Biochemist: The target is serine O-acetyltransferase from the Terrabacteria group: MSGKASIGEQCTIMHQVTIGVDELKNNKAPVIGNNVFIGAGAKIIGNITVGNNVVIGAGAIVTKSVPNGKTVVGINRIIEQSNG

The starting minibinder is: SASFILDKDSKDPGKYKIKLTKKSMKKLKKLTITGADTDTGETFTATIKFKKKGKKAKATVTQKGNGTLTKNSDNEFTLTLPKSFNMLTFNNDS

Folding the sequences together gives this model.
């Protein structure tokens, strides 16, 4: 229970996926909801919650909680800084 | 690319069903599942190897450590991990 990674129903797992604690902070692993797509090479790390119907893009490094229905993309994404 | 579906058991939080499509089974040579308790160093490793047999793929399981991977059929398995495991890694090899 304490610290265990939890993955819900109907999740699609691609290759080279890691889900686990951030050893430098605490021993609570991620809690992942239902109908989540986890792209190849994605890492989901730390005491976070990933909501339902989330898409985690290939190579994404997920260290912050993700609301239901969102898409997370990798660190290399170039983002416009206006309004944002 | 090769993928699998992971379904948490509704009654046992330490138990998951792993399901593969026929397409994924034909593309995969092996699937390696690793779990760990980073506090104690305890580990579990299971490997599912797929061999072509006619139009179908046959799966065989080898495993080591504290946990179980049970073959339900060539495309469906049950994974049971200790409650303390806080790291999971899935590696697919085509």
């Amino acid at each position: 229970m304490s610290g265990k990674a939890s993955i819900g129903e109907q999740c699609t797992i691609m290759h080279q996926v890691t889900i686990g604690v951030d050893e430098l902070k605490n021993n609570k692993a991620p809690v992942i909801g239902n109908n989540v797509f986890i792209g190849a090479g994605a890492k989901i790390i730390g005491n976070i919650t990933v909501g339902n119907n989330v898409v985690i893009g290939a190579g994404a490094i997920v260290t912050k909680s993700v609301p239901n229905g969102k898409t997370v993309v990798g660190i290399n994404r170039i983002i416009e800084q206006s309004n944002g | 690319s090769a993928s699998f579906i992971l379904d948490k058991d509704s009654k046992d939080p330490g138990k998951y069903k792993i399901k593969l499509t026929k397409k994924s089974m034909k593309k995969l040579k092996k699937l390696t599942i690793t779990g760990a308790d980073t506090d104690t160093g305890e580990t579990f490793t299971a490997t599912i190897k797929f061999k072509k047999k006619g139009k179908k793929a046959k799966a065989t399981v080898t495993q080591k450590g504290n946990g179980t991977l049970t073959k339900n059929s060539d495309n469906e398995f049950t994974l049971t991990l200790p409650k303390s495991f806080n790291m999971l890694t899935f590696n697919n090899d085509s």

Structural biologist: Every structure here, and every gain, loss or tie, is computed rather than measured.

Biochemist: Could the replacement F90W boost the binder's predicted binding?

Structural biologist: No, it likely reduces binding sharply, leaving no reliable pose. The binder's Phe90 rests against target Ile7 and Ile13 while its backbone pairs with Gln16 and Val17. Tryptophan is probably too bulky there.

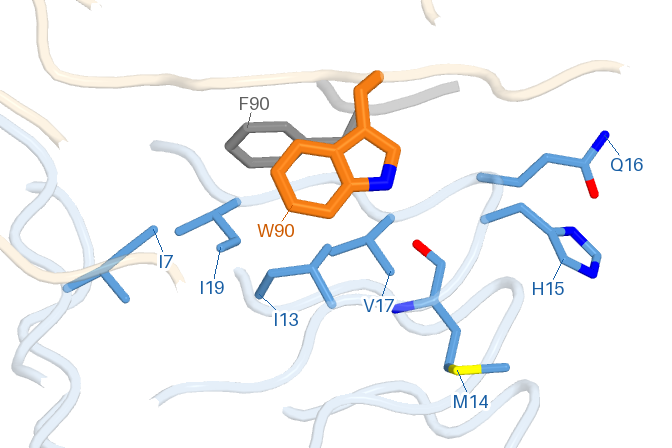
F90W overlaid on the earlier pose near target Ile7 and Ile13, with the old side chain gray, the new one orange and target residues blue. The close-ups each come from a single predicted structure, whose polar contacts are dashed; the text follows the consensus of the predictions, so the two can differ.

Biochemist: What do G14D, Y16T and N91D together do to predicted affinity?

Structural biologist: They lower it steeply, and no dependable complex emerges. The binder's Tyr16 packs against target Ile7 and hydrogen-bonds to the backbone of Ala5 and Ile7, probably beyond threonine's reach. Gly14 and Asn91 only graze the target, but the three effects can't be separated.

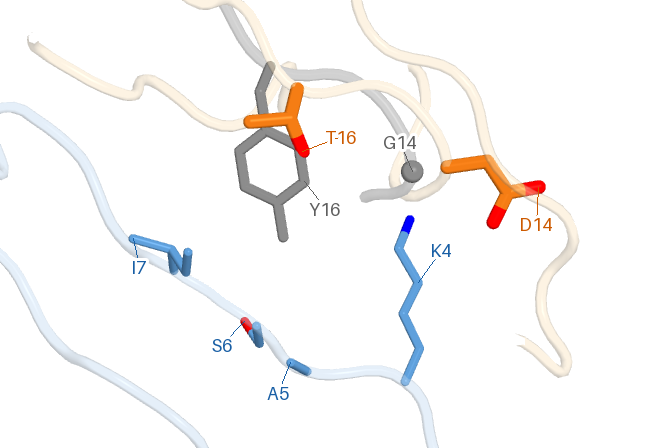
Y16T and G14D with target Lys4, Ala5, Ser6 and Ile7.

Biochemist: Tell me what D7S does to modelled affinity.

Structural biologist: It raises it. Serine keeps aspartate's hydrogen bonds to target Gln10 and now lies against Glu9. Removing a negative charge near that glutamate plausibly helps, although binder Lys8 and Leu88 lose some contacts. This becomes the parent sequence.

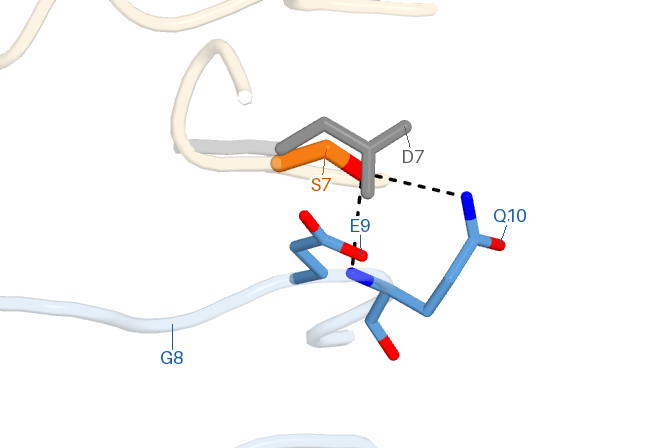
D7S with target Gly8, Glu9 and Gln10.

Biochemist: Is the L6W, N86E variant predicted to bind more tightly than the parent sequence?

Structural biologist: No, far less tightly, with no trustworthy pose. Both sites pair backbones with the target: Leu6 with Gln10 and Cys11, Asn86 with Val21. Leu6 also nestles against target Ile7 and Ile13, where tryptophan may not fit, though either replacement could be responsible.

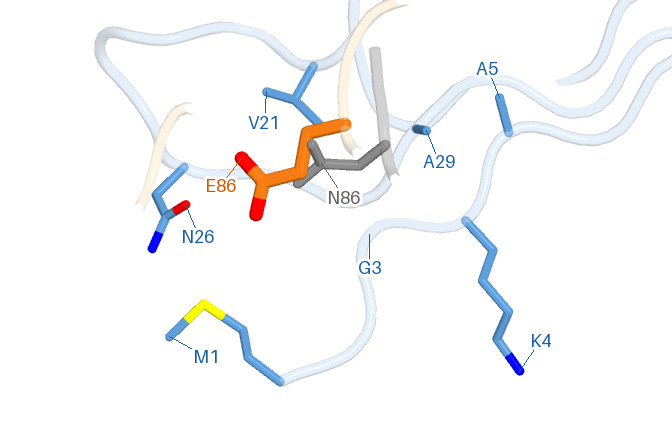
N86E with target Lys4, Ala5 and Val21.

Biochemist: Could Y16F strengthen predicted binding?

Structural biologist: No, it likely weakens binding greatly, and the pose becomes uncertain. Phenylalanine lacks only the hydroxyl that bonds to target Ile7's backbone, which suggests that this bond anchors the binder.

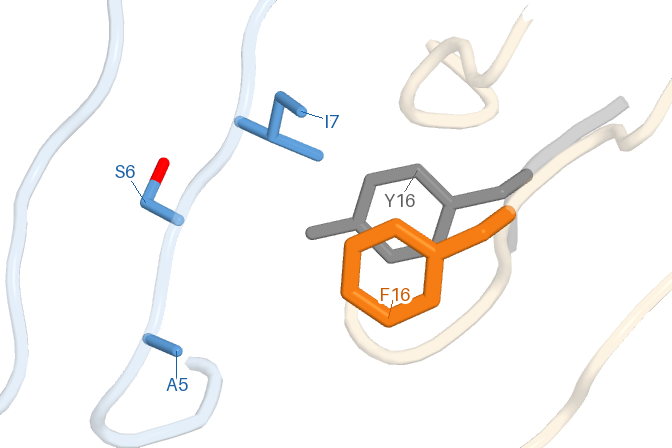
Y16F with target Ala5, Ser6 and Ile7.

Biochemist: What does F4A do to computed affinity?

Structural biologist: It drops steeply, with no convincing complex. Phe4, in the binder's first strand, pairs backbones with target Ile13 and packs against it. Alanine could still make the backbone bond, so the missing hydrophobic bulk probably matters.

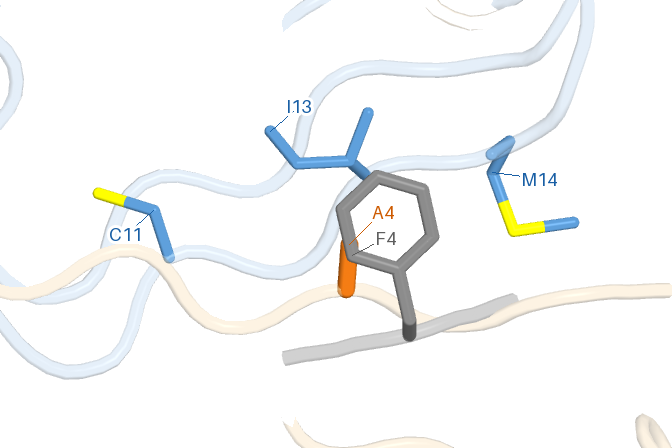
F4A overlaid on the earlier pose, with target Cys11, Ile13 and Met14.

Biochemist: Tell me how K8A, N86D and M87Q change predicted affinity.

Structural biologist: It falls a long way, and the binder finds no reliable placement. In the parent sequence, Lys8 pairs with target Gly8, Asn86 pairs with Val21, and Met87 covers Gly20. Shortening Lys8 or making the other two sites more polar could unsettle either strand.

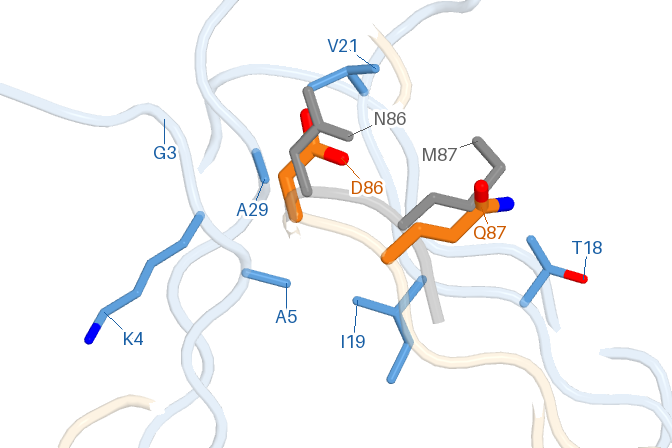
N86D and M87Q overlaid on the earlier pose, with target Thr18, Ile19 and Val21.

Biochemist: Does the K8N, T38M variant bind more tightly than the parent sequence in the model?

Structural biologist: No, the prediction is much weaker, without a credible pose. Besides Lys8's pairing with target Gly8, this puts at risk the contact of the binder's loop residue Thr38 with Val21. Both rounds replacing Lys8 fare badly, but neither isolates it.

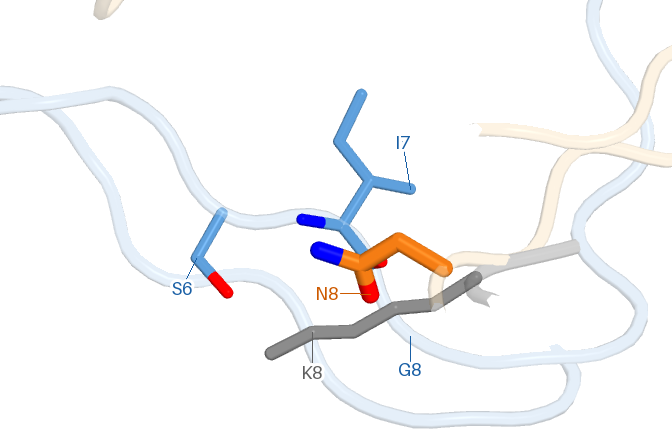
K8N overlaid on the earlier pose, with target Ser6, Ile7 and Gly8.

Biochemist: Could S1M with N92M improve predicted binding?

Structural biologist: Yes, it likely boosts binding. Ser1 only brushes target Met14 and His15, while Asn92 rests on His15. Both new methionines pack against Met14, and Met92 keeps the His15 contact and adds a backbone hydrogen bond there. Flexible, nonpolar side chains seem to suit this patch. Both replacements join the parent sequence.

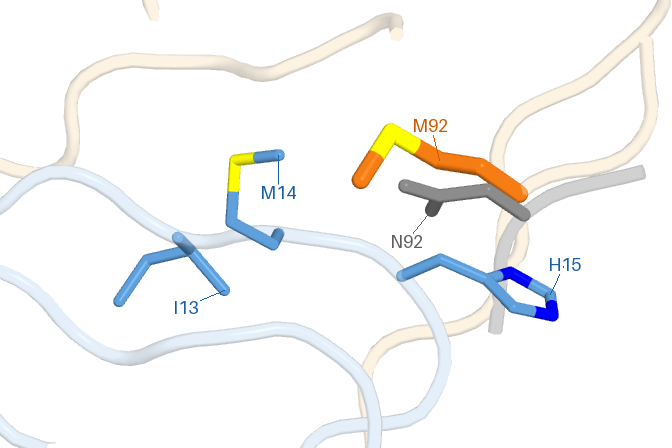
N92M with target Ile13, Met14 and His15.

Biochemist: What does S7D do to expected affinity in this background?

Structural biologist: It lowers it greatly. The hydrogen bonds to target Gln10 survive, but aspartate puts a negative charge close to Glu9, and binder Pro13 loses its backbone bond to Lys4. Repulsion would explain both directions of this swap.

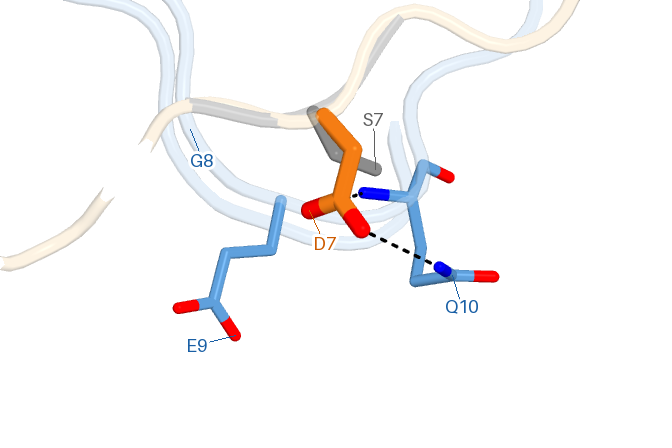
S7D with target Gly8, Glu9 and Gln10.

Biochemist: Tell me what S3L, I5T and M87S do to modelled affinity.

Structural biologist: They cut it severely, and no dependable pose remains. The binder's Ser3 touches target Met14, Ile5 lies across Gln10, Cys11 and Thr12, and Met87 covers Gly20. Smaller polar residues at 5 and 87 may give up useful packing, though S3L could contribute.

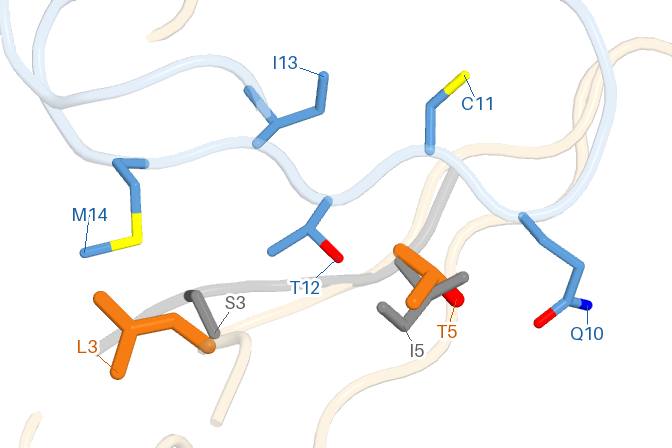
I5T and S3L overlaid on the earlier pose, with target Gln10, Thr12 and Met14.

Biochemist: Is the I5L, K83R, L88E variant expected to bind more tightly than the parent sequence?

Structural biologist: No, far less tightly, and its placement is uncertain. Leu88 packs against target Ala5 and pairs backbones with Ile19, so a charge in that nonpolar spot is my main suspect. However, I5L also reshapes a packing residue, while Lys83 scarcely reaches target Lys4.

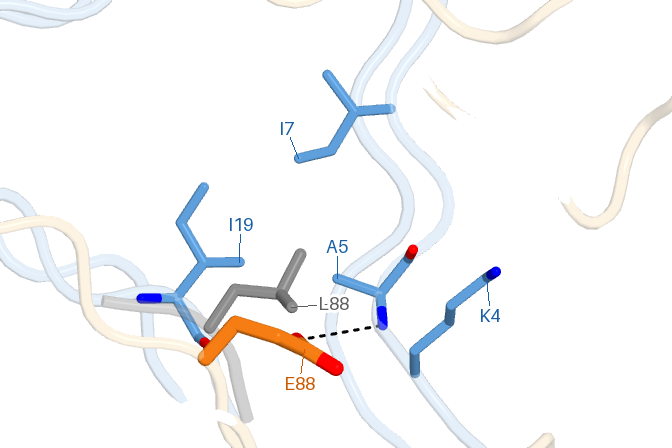
L88E with target Lys4, Ala5, Ile7 and Ile19.

Biochemist: Could Y16L with D39Y boost computed binding?

Structural biologist: No, it likely reduces binding. Leucine loses tyrosine's hydrogen bonds and hardly reaches target Ile7. The binder's Tyr39 gains bonds to the backbone of target Asn26 and Asn27, perhaps softening the loss, but Leu6 no longer pairs with Gln10.

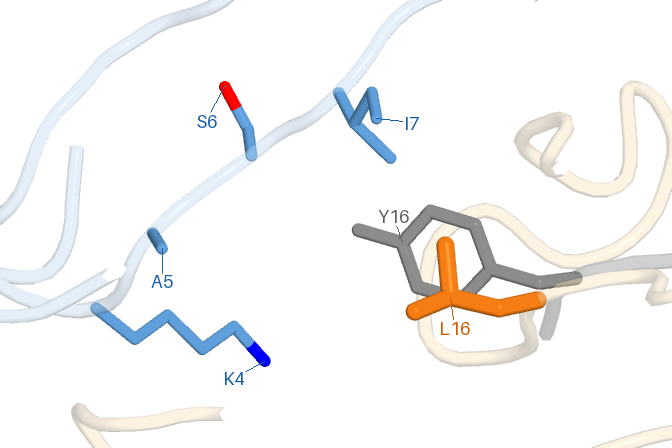
Y16L with target Lys4, Ala5, Ser6 and Ile7.

Biochemist: What does Y16F do to predicted affinity in the present parent sequence?

Structural biologist: It again lowers it greatly, though this time a pose holds. The ring still packs against target Ile7, but the hydrogen bonds to the Ala5 and Ile7 backbone vanish, and binder Leu88 and Phe90 lose some packing. The ring alone appears insufficient.

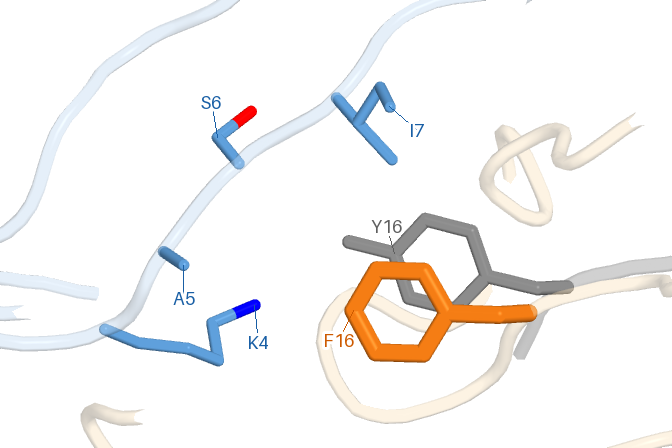
Y16F with target Lys4, Ala5, Ser6 and Ile7.

Biochemist: Tell me what T38N and M92L do to computed affinity.

Structural biologist: They lower it. Asn38 keeps threonine's contact with target Val21 but loses Glu23. Leu92 holds His15 but misses Met14, perhaps lacking methionine's reach. Either loss could matter.

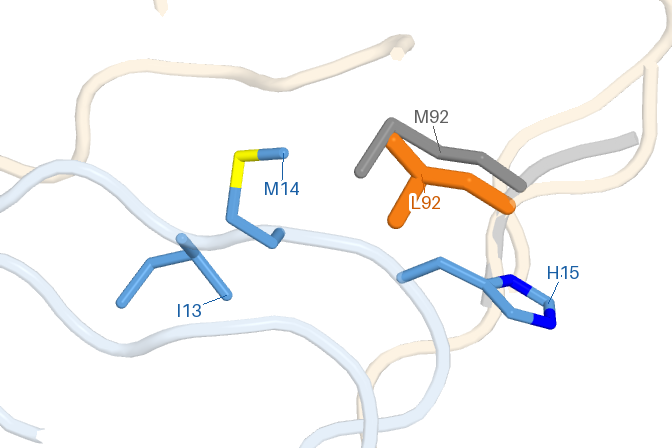
M92L with target Ile13, Met14 and His15.

Biochemist: Is the S84G, N86M, F90T variant modelled to bind more tightly than the parent sequence?

Structural biologist: Yes, more tightly. Met86 keeps asparagine's hold on target Val21 and also reaches Lys4 and Asn27. Thr90 trades phenylalanine's packing for hydrogen bonds to the backbone of Met14, Gln16 and Val17. Gly84 gives up a bond to target Ser2, but neighbouring binder Phe85 settles against Ala5 and Ile7, and Asp37 forms a salt bridge with Lys4. No single replacement can take the credit, and all three enter the parent sequence.

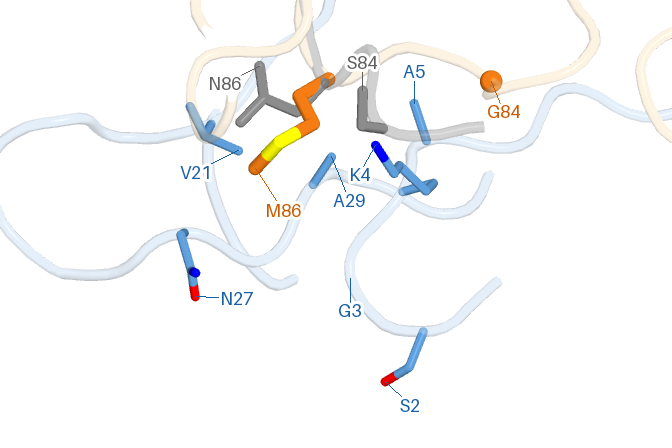
N86M and S84G with target Ser2, Lys4, Val21 and Asn27.

Biochemist: Could D39E with T90S improve predicted binding?

Structural biologist: No, binding likely stays level. Glu39 bonds to target Asn27 as aspartate does, and Ser90 reproduces threonine's hydrogen bonds, suggesting the methyl group is dispensable. Binder Thr89 slips off Thr18 at no evident cost. The parent sequence stays.

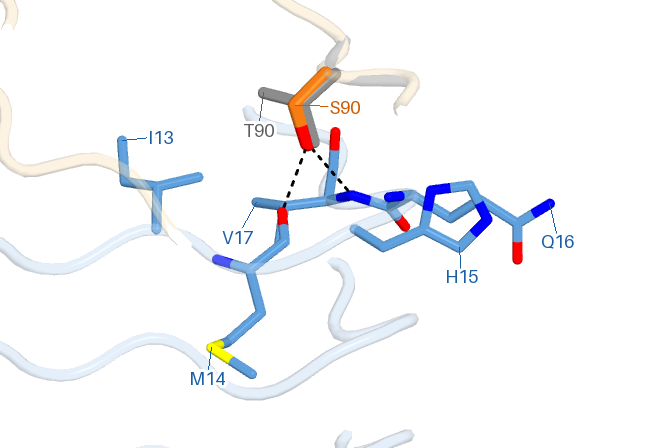
T90S with target Met14, Gln16 and Val17.

Biochemist: What do K83H, M87T and M92S do to modelled affinity?

Structural biologist: They lower it sharply. His83 gains a backbone bond to target Lys4, and Thr87 stays on Gly20 while bonding to Val21's backbone. But Ser92 largely loses methionine's packing against Met14 and His15, and binder Ile5 and Leu6 lose contacts with Gln10 and Ile7. The new hydrogen bonds apparently don't compensate.

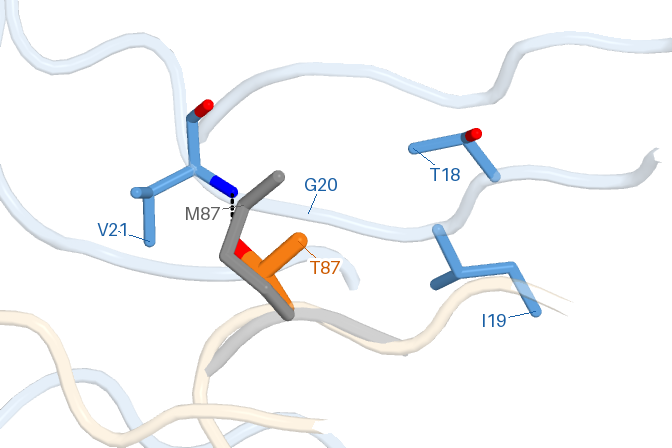
M87T with target Thr18, Ile19, Gly20 and Val21.

Biochemist: Which design comes out best overall?

Structural biologist: The one carrying S1M, D7S, S84G, N86M, F90T and N92M. It is predicted to bind far better than the start, with a confidently modelled interface: MASFILSKDSKDPGKYKIKLTKKSMKKLKKLTITGADTDTGETFTATIKFKKKGKKAKATVTQKGNGTLTKNSDNEFTLTLPKGFMMLTTNMDS

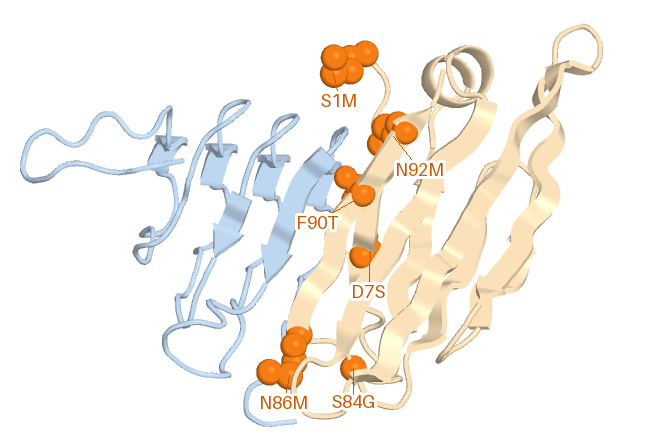
The final complex, with the target pale blue, the binder pale orange and side chains that differ from the start as orange spheres.

Biochemist: So what does this target want from a binder?

Structural biologist: The predictions favor two binder strands paired with the target's backbone: residues 4 to 8 along target Gly8 to Ile13, and 86 to 90 along Gln16 to Val21. Nonpolar side chains accompany that pairing, with Phe4 and Leu6 against target Ile13, Ile5 over Thr12, Phe85 against Ala5 and Ile7, and Met87 over Gly20.

Single replacements give the firmest lessons: keep a large hydrophobic residue at binder position 4, tyrosine with its hydroxyl at 16, and uncharged serine at 7 beside target Glu9. Combined replacements suggest methionines at 1 and 92 for target Met14, methionine at 86, and a small hydroxyl side chain at 90.

The predictions disfavor aspartate at 7, tryptophan at 90, and trimming Phe4 or Tyr16. More tentatively, avoid extra bulk at 6, acidic residues at 86 or 88, and shorter side chains at 8, 87 or 92.